# Designing a minibinder for an HxlR-type helix-turn-helix protein

How can a small helical protein cover a surface that mixes positive charges with exposed nonpolar groups? Our target, an HTH hxlR-type domain-containing protein from the Terrabacteria group, presents arginines and lysines beside a proline-containing loop.

Target sequence: MRRERERVDEMAAWCDTEVVLSVVGGKWKLLILRYLLLGTHRFGELKQALSTVTQRMLTRQLRELEEDGLVSRTVYAEVPPKVEYSLTEVGESLRGIIDQLETWGSWYREQLKNQAGDSQAHEHQADENQTARDGCVSVSAPVIDTPRPND

Starting binder, 86 residues: QYHFDPEELLTDDTIAEWYDDLQYIFEDIIDDADDDDDADDPGLYQRFKRLFSRAKDNGNHFSPDDKREMAEILIALYEIVKRRQQ

The predicted pose of the binder on its target:
Amino acid sequence: MRRERERVDEMAAWCDTEVVLSVVGGKWKLLILRYLLLGTHRFGELKQALSTVTQRMLTRQLRELEEDGLVSRTVYAEVPPKVEYSLTEVGESLRGIIDQLETWGSWYREQLKNQAGDSQAHEHQADENQTARDGCVSVSAPVIDTPRPND
Amino acid sequence: QYHFDPEELLTDDTIAEWYDDLQYIFEDIIDDADDDDDADDPGLYQRFKRLFSRAKDNGNHFSPDDKREMAEILIALYEIVKRRQQ
Repeated sequence: MRRERERVDEMAAWCDTEVVLSVVGGKWKLLILRYLLLGTHRFGELKQALSTVTQRMLTRQLRELEEDGLVSRTVYAEVPPKVEYSLTEVGESLRGIIDQLETWGSWYREQLKNQAGDSQAHEHQADENQTARDGCVSVSAPVIDTPRPND
Repeated sequence: QYHFDPEELLTDDTIAEWYDDLQYIFEDIIDDADDDDDADDPGLYQRFKRLFSRAKDNGNHFSPDDKREMAEILIALYEIVKRRQQ
């Protein structure tokens, strides 16, 4: 209750986009929420799924999500003890938004892949005399294209 | 009432799978709720880490004695967590 009132006071000066960024912004929070949309996870399962996150960073992200009411933490006194995370009703309400973000991300990746492929073709066509079928020319594009399966 | 079978619960694969979970509990759950700090887990975390280090040096294998010590550690950890939930 005290945390929620302080949060509301902070947000009074923010536009709605700023509120969204404060709650789910950053690299990790939307990724965590995406995994939790699939179901309850133990802490270690989240850490493994988010392969490059450190324990300290994951702990902080989960604490902030819990404080903002998106995630519920349950500690089970059993052997071995375990800590599980799941979405609250508020966290679940983001499902449609996260689905749309993933749809847009997939579309955007494809746009960048097409642009990088065009630049690659112009710059490196002369360099790839021998491997005509493979056609996969690695150029330092801003976004790394996925290699073709036949390559 | 908990019945503990070290040979079933503490297989080499089970313990290795849970390392991140147990490390998190030691560092963030027990430390987070300090009311009688070192008396609750005197050396439990250090004993836990030593057993894992020894298993790593031994091809990810826990000796029967190390499995028994790990069981003691996990039961003590359980009692700390249970007490703090009340």

All structures and changes in binding here come from computation, not experiment. Each candidate applies several swaps to the binder and is compared with the best design so far.

## The two contact helices

Is a candidate with p.Leu22Arg, p.Ile25Met, p.Asp28Tyr and p.Val81Thr worth synthesizing for tighter binding? No, it is predicted to bind far worse, with no reliable pose. In the starting binder's helix 1, Leu22 grazes target Pro80 and Pro81, Ile25 packs against target Pro81, Lys82 and Val83, and Asp28 hydrogen-bonds to target Gln55. Helix 3's Val81 rests on target Ala77 and Pro81. Polar groups may suit this proline patch poorly.

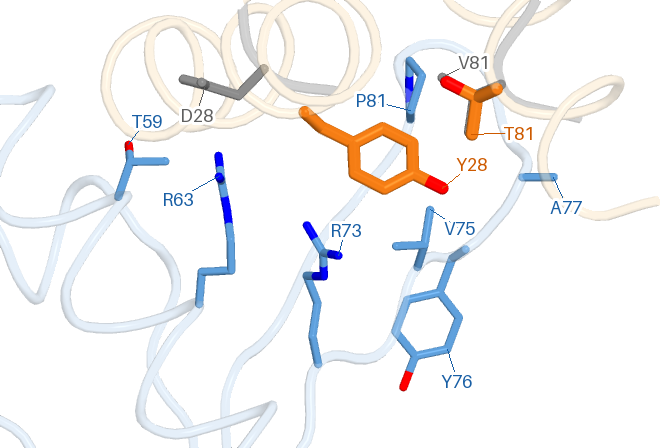
Here p.Asp28Tyr and p.Val81Thr appear near target Thr59, Arg63, Ala77 and Pro81, with old side chains gray, new ones orange and target residues blue. Throughout, dashed lines are the polar contacts of just the one model drawn; only those that persist from model to model count as bonds in the text.

What do p.Leu77Ile and p.Val81Gln do to binding? They are predicted to impair it severely, leaving placement uncertain. Both original helix 3 residues touch target Pro81; earlier branching at 77 or an amide at 81 could spoil that fit.

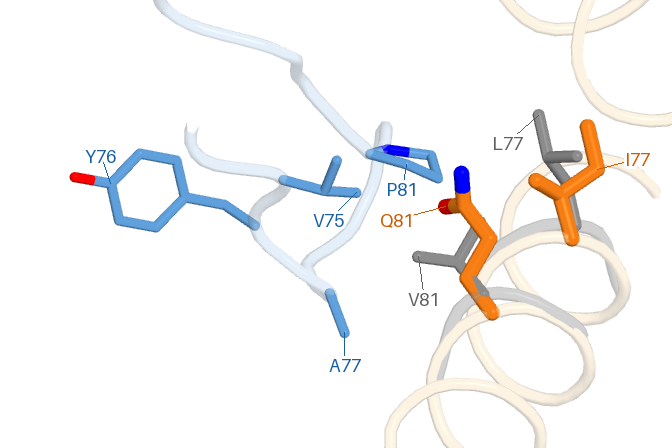
The swaps p.Leu77Ile and p.Val81Gln are overlaid on the earlier pose near target Ala77 and Pro81.

Do p.Tyr24Arg and p.Val81Ala hurt or help? They hurt badly in the prediction, which finds no dependable pose. Binder Tyr24, in helix 1, covers target Phe43, Thr59 and Val83 and hydrogen-bonds to target Tyr85. Arginine puts charge at this largely nonpolar spot, while alanine offers less packing surface.

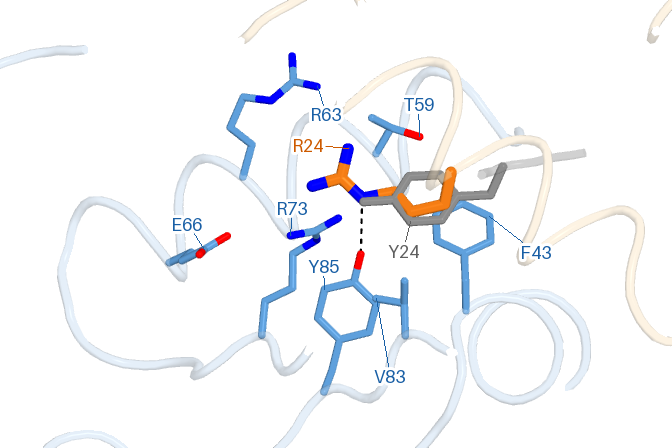
The swap p.Tyr24Arg is shown with target Phe43, Thr59, Val83 and Tyr85.

## Along the target's loop

Do p.Glu17Asp and p.Tyr78Gln compromise binding? No, they are a predicted improvement and are carried forward. In helix 3, Gln78 keeps tyrosine's packing against target Ala77, Glu78 and Val79 and adds a hydrogen bond to the Ala77 backbone. Helix 1's position 17 still only brushes the target, so the new bond is the likelier, though unproven, cause. Binder Tyr24 and Asp28 also engage target Arg73, while Asp28 loses its bond to Gln55.

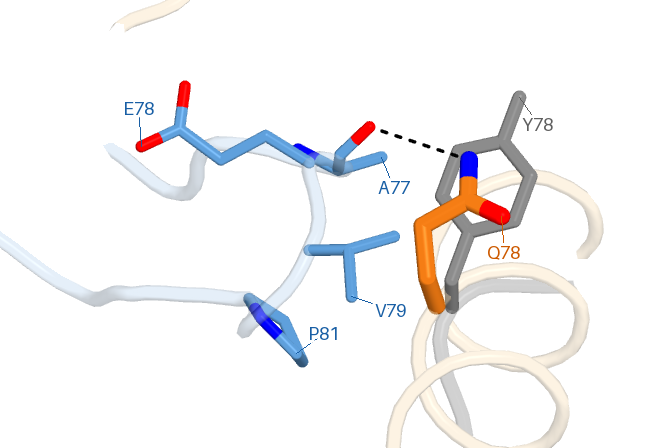
The swap p.Tyr78Gln is shown beside target Ala77, Glu78 and Val79.

Is combining p.Leu77Phe and p.Gln85Thr worthwhile? No, predicted binding is far worse. Phe77 still meets target Pro81, but Thr85, further along helix 3, merely packs against target Val75, whose backbone glutamine hydrogen-bonds to. The lost bond or the bulkier ring may outweigh a new salt bridge from binder Asp28 to target Arg63.

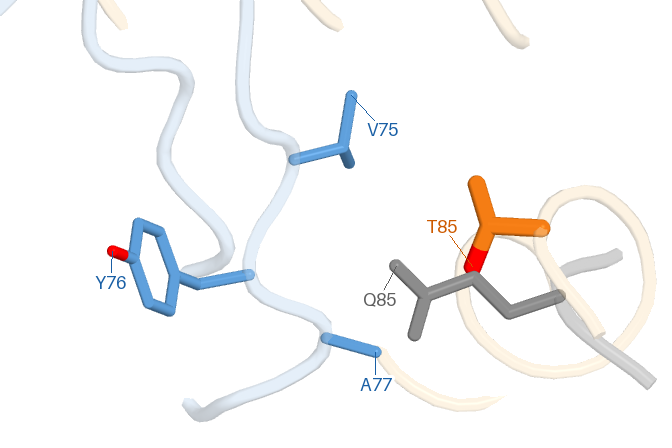
The swap p.Gln85Thr is shown with target Val75, Tyr76 and Ala77.

What is the effect of p.Asp17Glu, p.Leu22Glu and p.Glu27Asp, all in helix 1? They sharply impair predicted binding, and no trustworthy pose emerges. Position 17 simply reverts. More plausibly, Glu22 brings unwelcome charge to the target's prolines, or Asp27 is too short to keep glutamate's hydrogen bond to target Gln55.

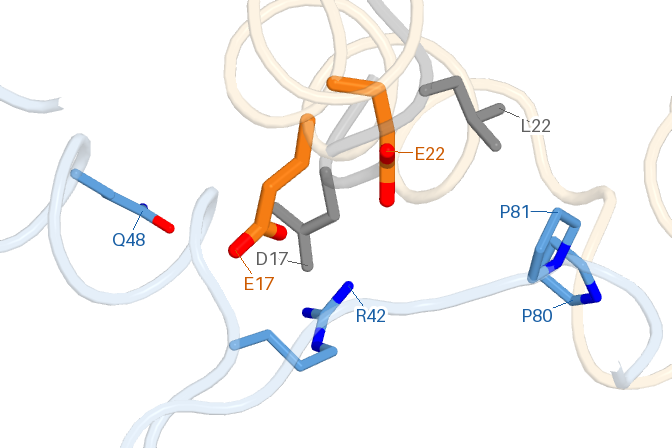
The swaps p.Asp17Glu and p.Leu22Glu are overlaid on the earlier pose near target Arg42, Gln48, Pro80 and Pro81.

Do p.Tyr2Pro, p.Asp21Ala and p.Leu77Asn help or hurt? They are expected to hurt greatly, with the pose unresolved. Binder Tyr2, in a loop, has no lasting contact, but helix 1's Asp21 forms a salt bridge with target Arg42 and hydrogen-bonds to the backbone of target Phe43 and Gly44. Alanine's side chain can do neither, and Asn77 makes a proline contact polar.

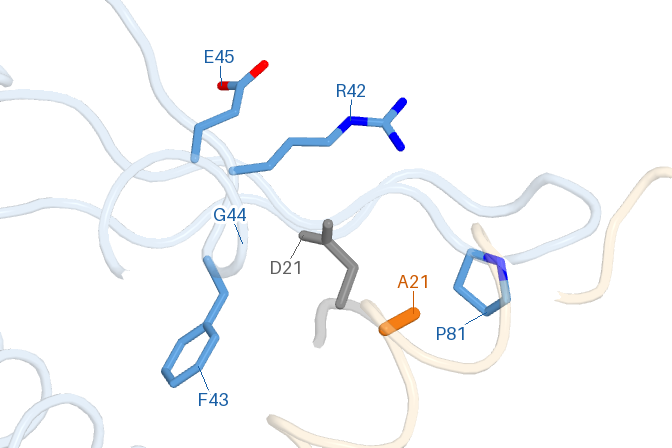
The swap p.Asp21Ala is shown with target Arg42, Phe43 and Gly44.

Do p.Phe4Leu, p.Leu9Val, p.Ile75Tyr and p.Val81Ala weaken binding? Yes, greatly in the model, which cannot place the binder reliably. Binder loop residues Phe4 and Leu9 touch target Val79 and Pro80 respectively, and helix 3's Ile75 also meets Val79. Shrinking three side chains and enlarging another may disrupt the fit around the target's loop.

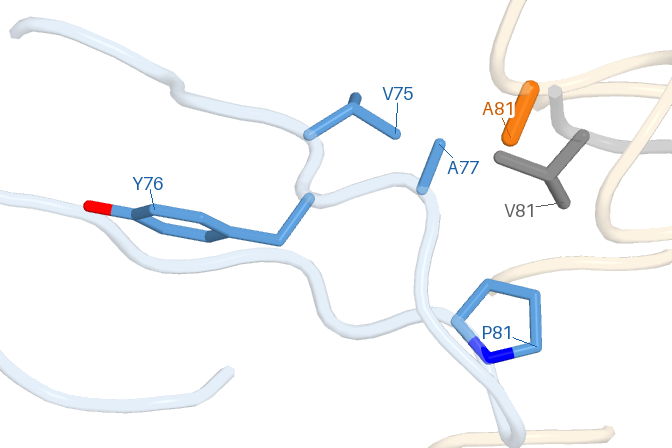
The swap p.Val81Ala is shown near target Ala77 and Pro81.

Is a candidate with p.Asp17Ser, p.Gln78Met and p.Lys82Tyr worth making? Probably not; predicted binding looks unchanged, so it is set aside. Met78 keeps the loop packing without the hydrogen bond, while helix 3's Tyr82 rests on target Ala77, which lysine only skims. These effects may cancel. Ser17 remains peripheral.

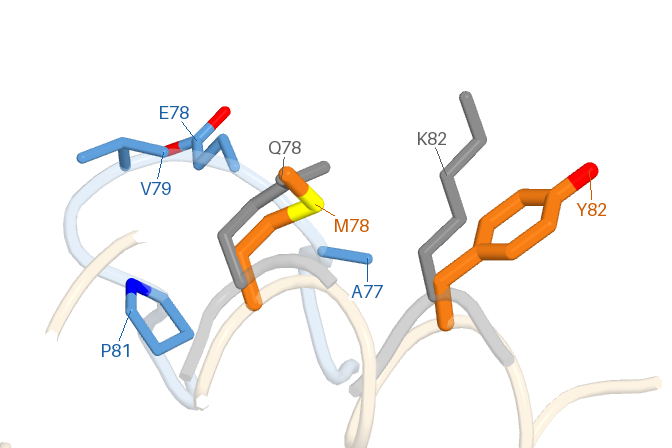
The swaps p.Gln78Met and p.Lys82Tyr are shown along target Ala77, Glu78 and Val79.

## Around target Arg42 and Gln55

What do p.Phe4Leu and p.Trp18Glu do to binding? They are predicted to impair it. Leu4 retains contact with target Val79. In helix 1, Glu18 gains a salt bridge with target Arg42 but gives up tryptophan's packing against Arg42, Pro80 and Lys82. An exposed charge pair may not repay that lost cover.

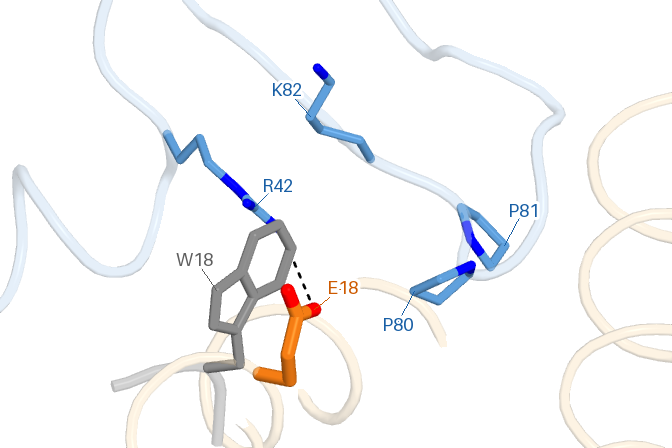
The swap p.Trp18Glu is shown with target Arg42, Pro80 and Lys82.

Do p.Asp20Arg, p.Glu27Arg, p.Leu77Ala and p.Gln78Asn hurt or help? The prediction says they hurt badly, giving no credible pose. Helix 1's Asp20 pairs with target Lys47, which would probably repel arginine. Glu27's bond to target Gln55 is also at risk, and both helix 3 swaps shorten side chains that reach the target's loop.

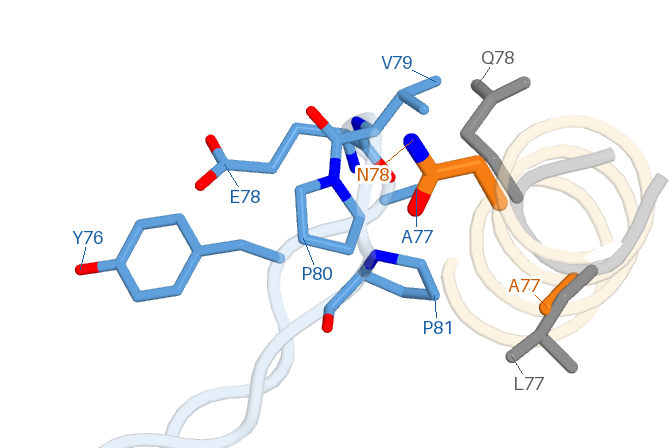
The swaps p.Leu77Ala and p.Gln78Asn are overlaid on the earlier pose near target Ala77, Val79 and Pro81.

Do p.Tyr2Asp, p.Asp17Gly and p.Leu22Lys compromise binding? Yes, severely by prediction, and placement is uncertain. These positions touch the target lightly at most, so contacts explain little. Glycine may destabilize helix 1, and Lys22 again puts charge near the target's prolines.

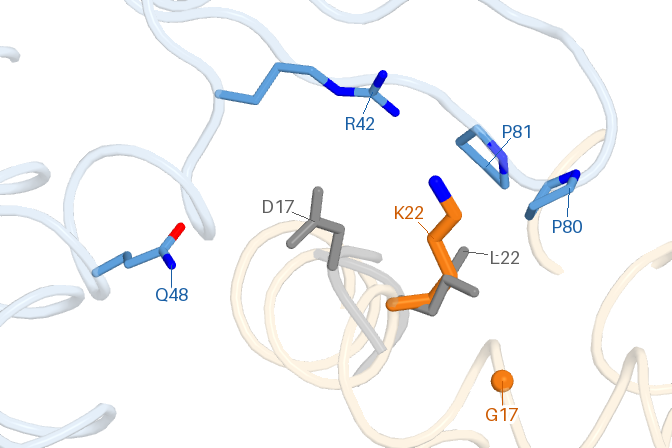
The swaps p.Asp17Gly and p.Leu22Lys are shown with target Arg42, Gln48, Pro80 and Pro81.

## The target's strands and nearby arginines

Is combining p.Leu9Met, p.Tyr24Trp, p.Glu27Arg and p.Ile75Leu worth a synthesis? No, it is predicted to bind far worse and lacks a dependable pose. Tryptophan may crowd Tyr24's site and cannot copy its hydroxyl's bonds to target Arg73 and Tyr85. The other swaps alter contacts with target Pro80, Gln55 and Val79, so blame is unclear.

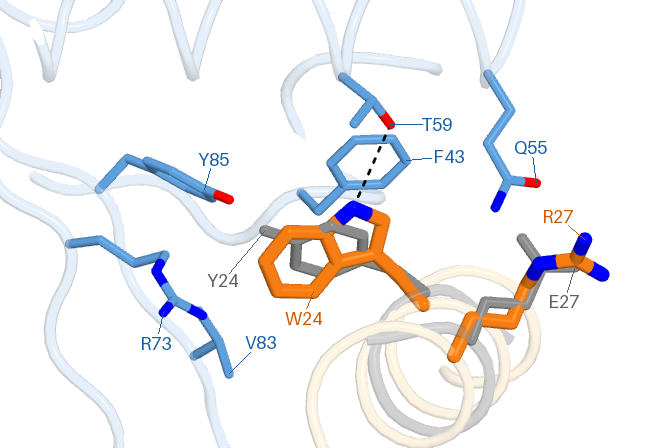
The swaps p.Tyr24Trp and p.Glu27Arg are shown with target Phe43, Gln55, Arg73 and Tyr85.

What is the effect of p.Thr14Leu, p.Gln23Ile, p.Asp32Arg and p.Lys82Arg? They enhance predicted binding, and all four are kept. The contacts do not explain why. In helix 1, Leu14 has no consistent partner, Ile23 loosens contact with target Gln55, and Arg32 approaches the like-charged target Arg63 and Arg73. Binder Arg82, like lysine, only skims target Ala77.

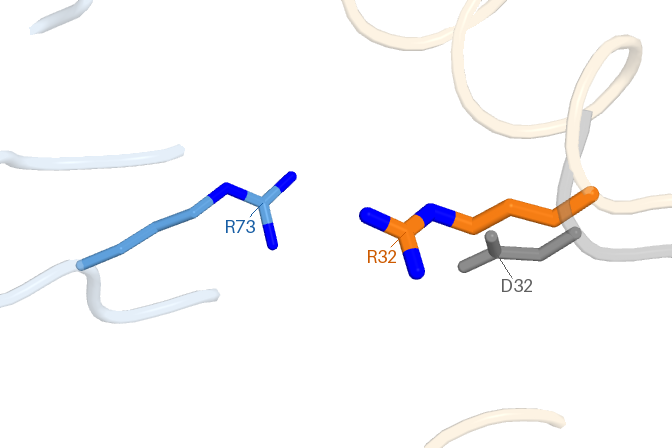
The swap p.Asp32Arg is shown beside target Arg73.

Do p.Asp17Ala and p.Tyr24Phe help or hurt? Neither, by prediction, and they are not kept. Ala17 preserves a backbone hydrogen bond with target Arg42. Phe24 retains the ring's packing but loses the bonds to target Arg73 and Tyr85. Meanwhile, binder Asp28 switches from target Arg73 to Gln55, and binder Arg32 leaves the target's arginines. The ring seems to matter more than its hydroxyl, though these shifts may compensate.

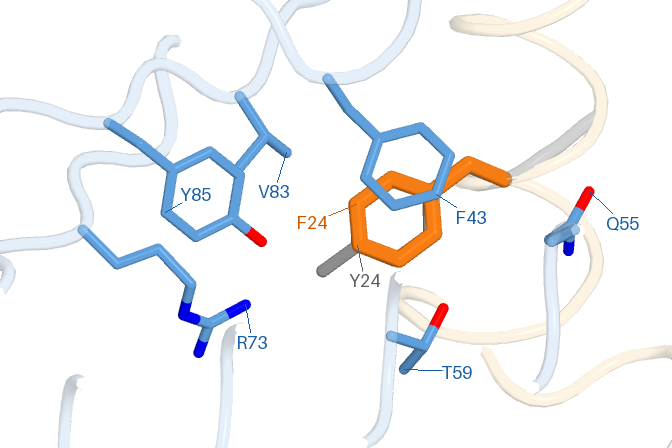
The swap p.Tyr24Phe is shown with target Phe43, Thr59, Arg73, Val83 and Tyr85.

## Both sides of the proline pair

Do p.Trp18Arg, p.Asp31Glu and p.Val81Ile compromise binding? No, they improve it in the model and are carried forward. Helix 1's Glu31 reaches target Arg63 for a salt bridge that aspartate lacks, and Ile81 offers more nonpolar surface to target Ala77 and Pro81. Arg18 keeps packing against target Pro80 and Arg42, despite sharing the latter's charge. Binder Leu14 and Leu22 now settle on Pro80, and Asp17 pairs with Arg42. No single swap can take the credit.

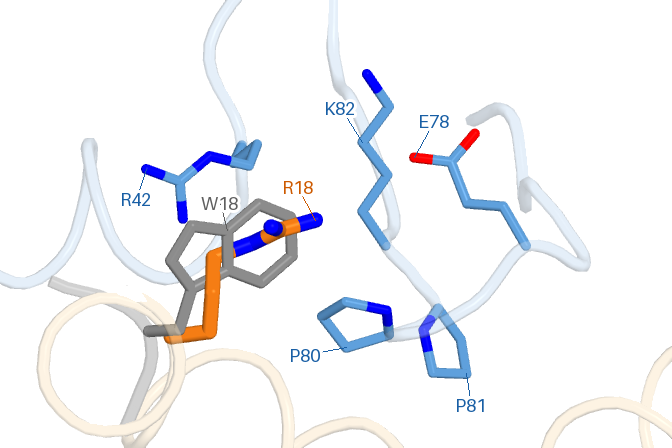
The swap p.Trp18Arg is shown near target Arg42, Pro80 and Lys82.

Is a candidate with p.Arg18Ile and p.Gln78Tyr worth making? No, it is predicted to bind worse. Ile18 keeps target Pro80 but no longer reaches Arg42, and binder Leu14 and Leu22 lose their Pro80 packing. Tyr78 gives up the hydrogen bond to target Ala77. Either swap could be responsible.

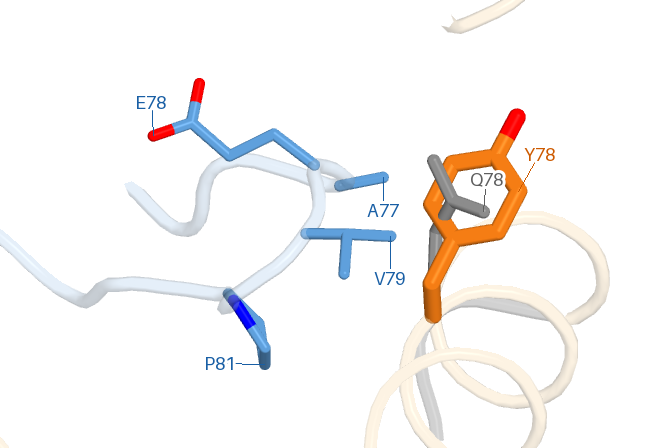
The swap p.Gln78Tyr is shown beside target Ala77, Glu78 and Val79.

## What this target wants

The best design overall carries p.Thr14Leu, p.Glu17Asp, p.Trp18Arg, p.Gln23Ile, p.Asp31Glu, p.Asp32Arg, p.Tyr78Gln, p.Val81Ile and p.Lys82Arg. It is predicted to bind far better than the start, with a confidently modelled interface.

Final binder: QYHFDPEELLTDDLIADRYDDLIYIFEDIIERADDDDDADDPGLYQRFKRLFSRAKDNGNHFSPDDKREMAEILIALQEIIRRRQQ

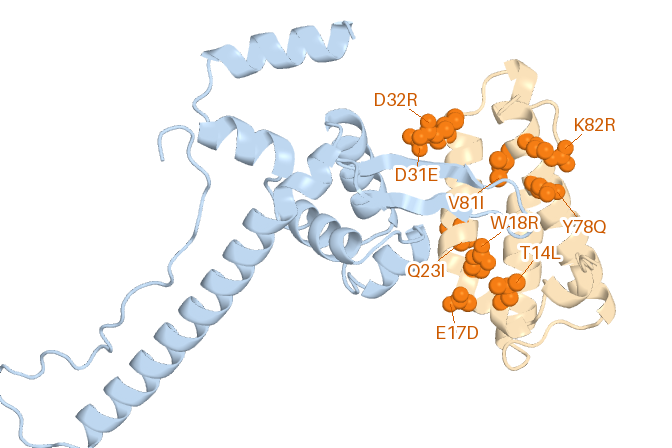
The final complex shows the target in pale blue, the binder in pale orange and side chains that differ from the start as orange spheres.

The predictions favor nonpolar cover for the target's Val79, Pro80 and Pro81, supplied by binder Leu14, Leu22, Ile25, Leu74, Ile75, Leu77 and Ile81. They also favor tyrosine or phenylalanine at binder position 24 and a long side chain at 18 that spans target Arg42 and Pro80.

Around this core, they favor binder acids: Asp17 and Asp21 for target Arg42, Asp20 beside Lys47, Glu27 for Gln55, Asp28 for Arg73 and Glu31 for Arg63. Binder glutamines at 78 and 85 suit the target's exposed backbone.

The predictions argue against charge at binder position 22, smaller or polar residues at 81, and replacing Asp21, Leu77 or Glu27. Because swaps always come in groups, each of these preferences remains an inference.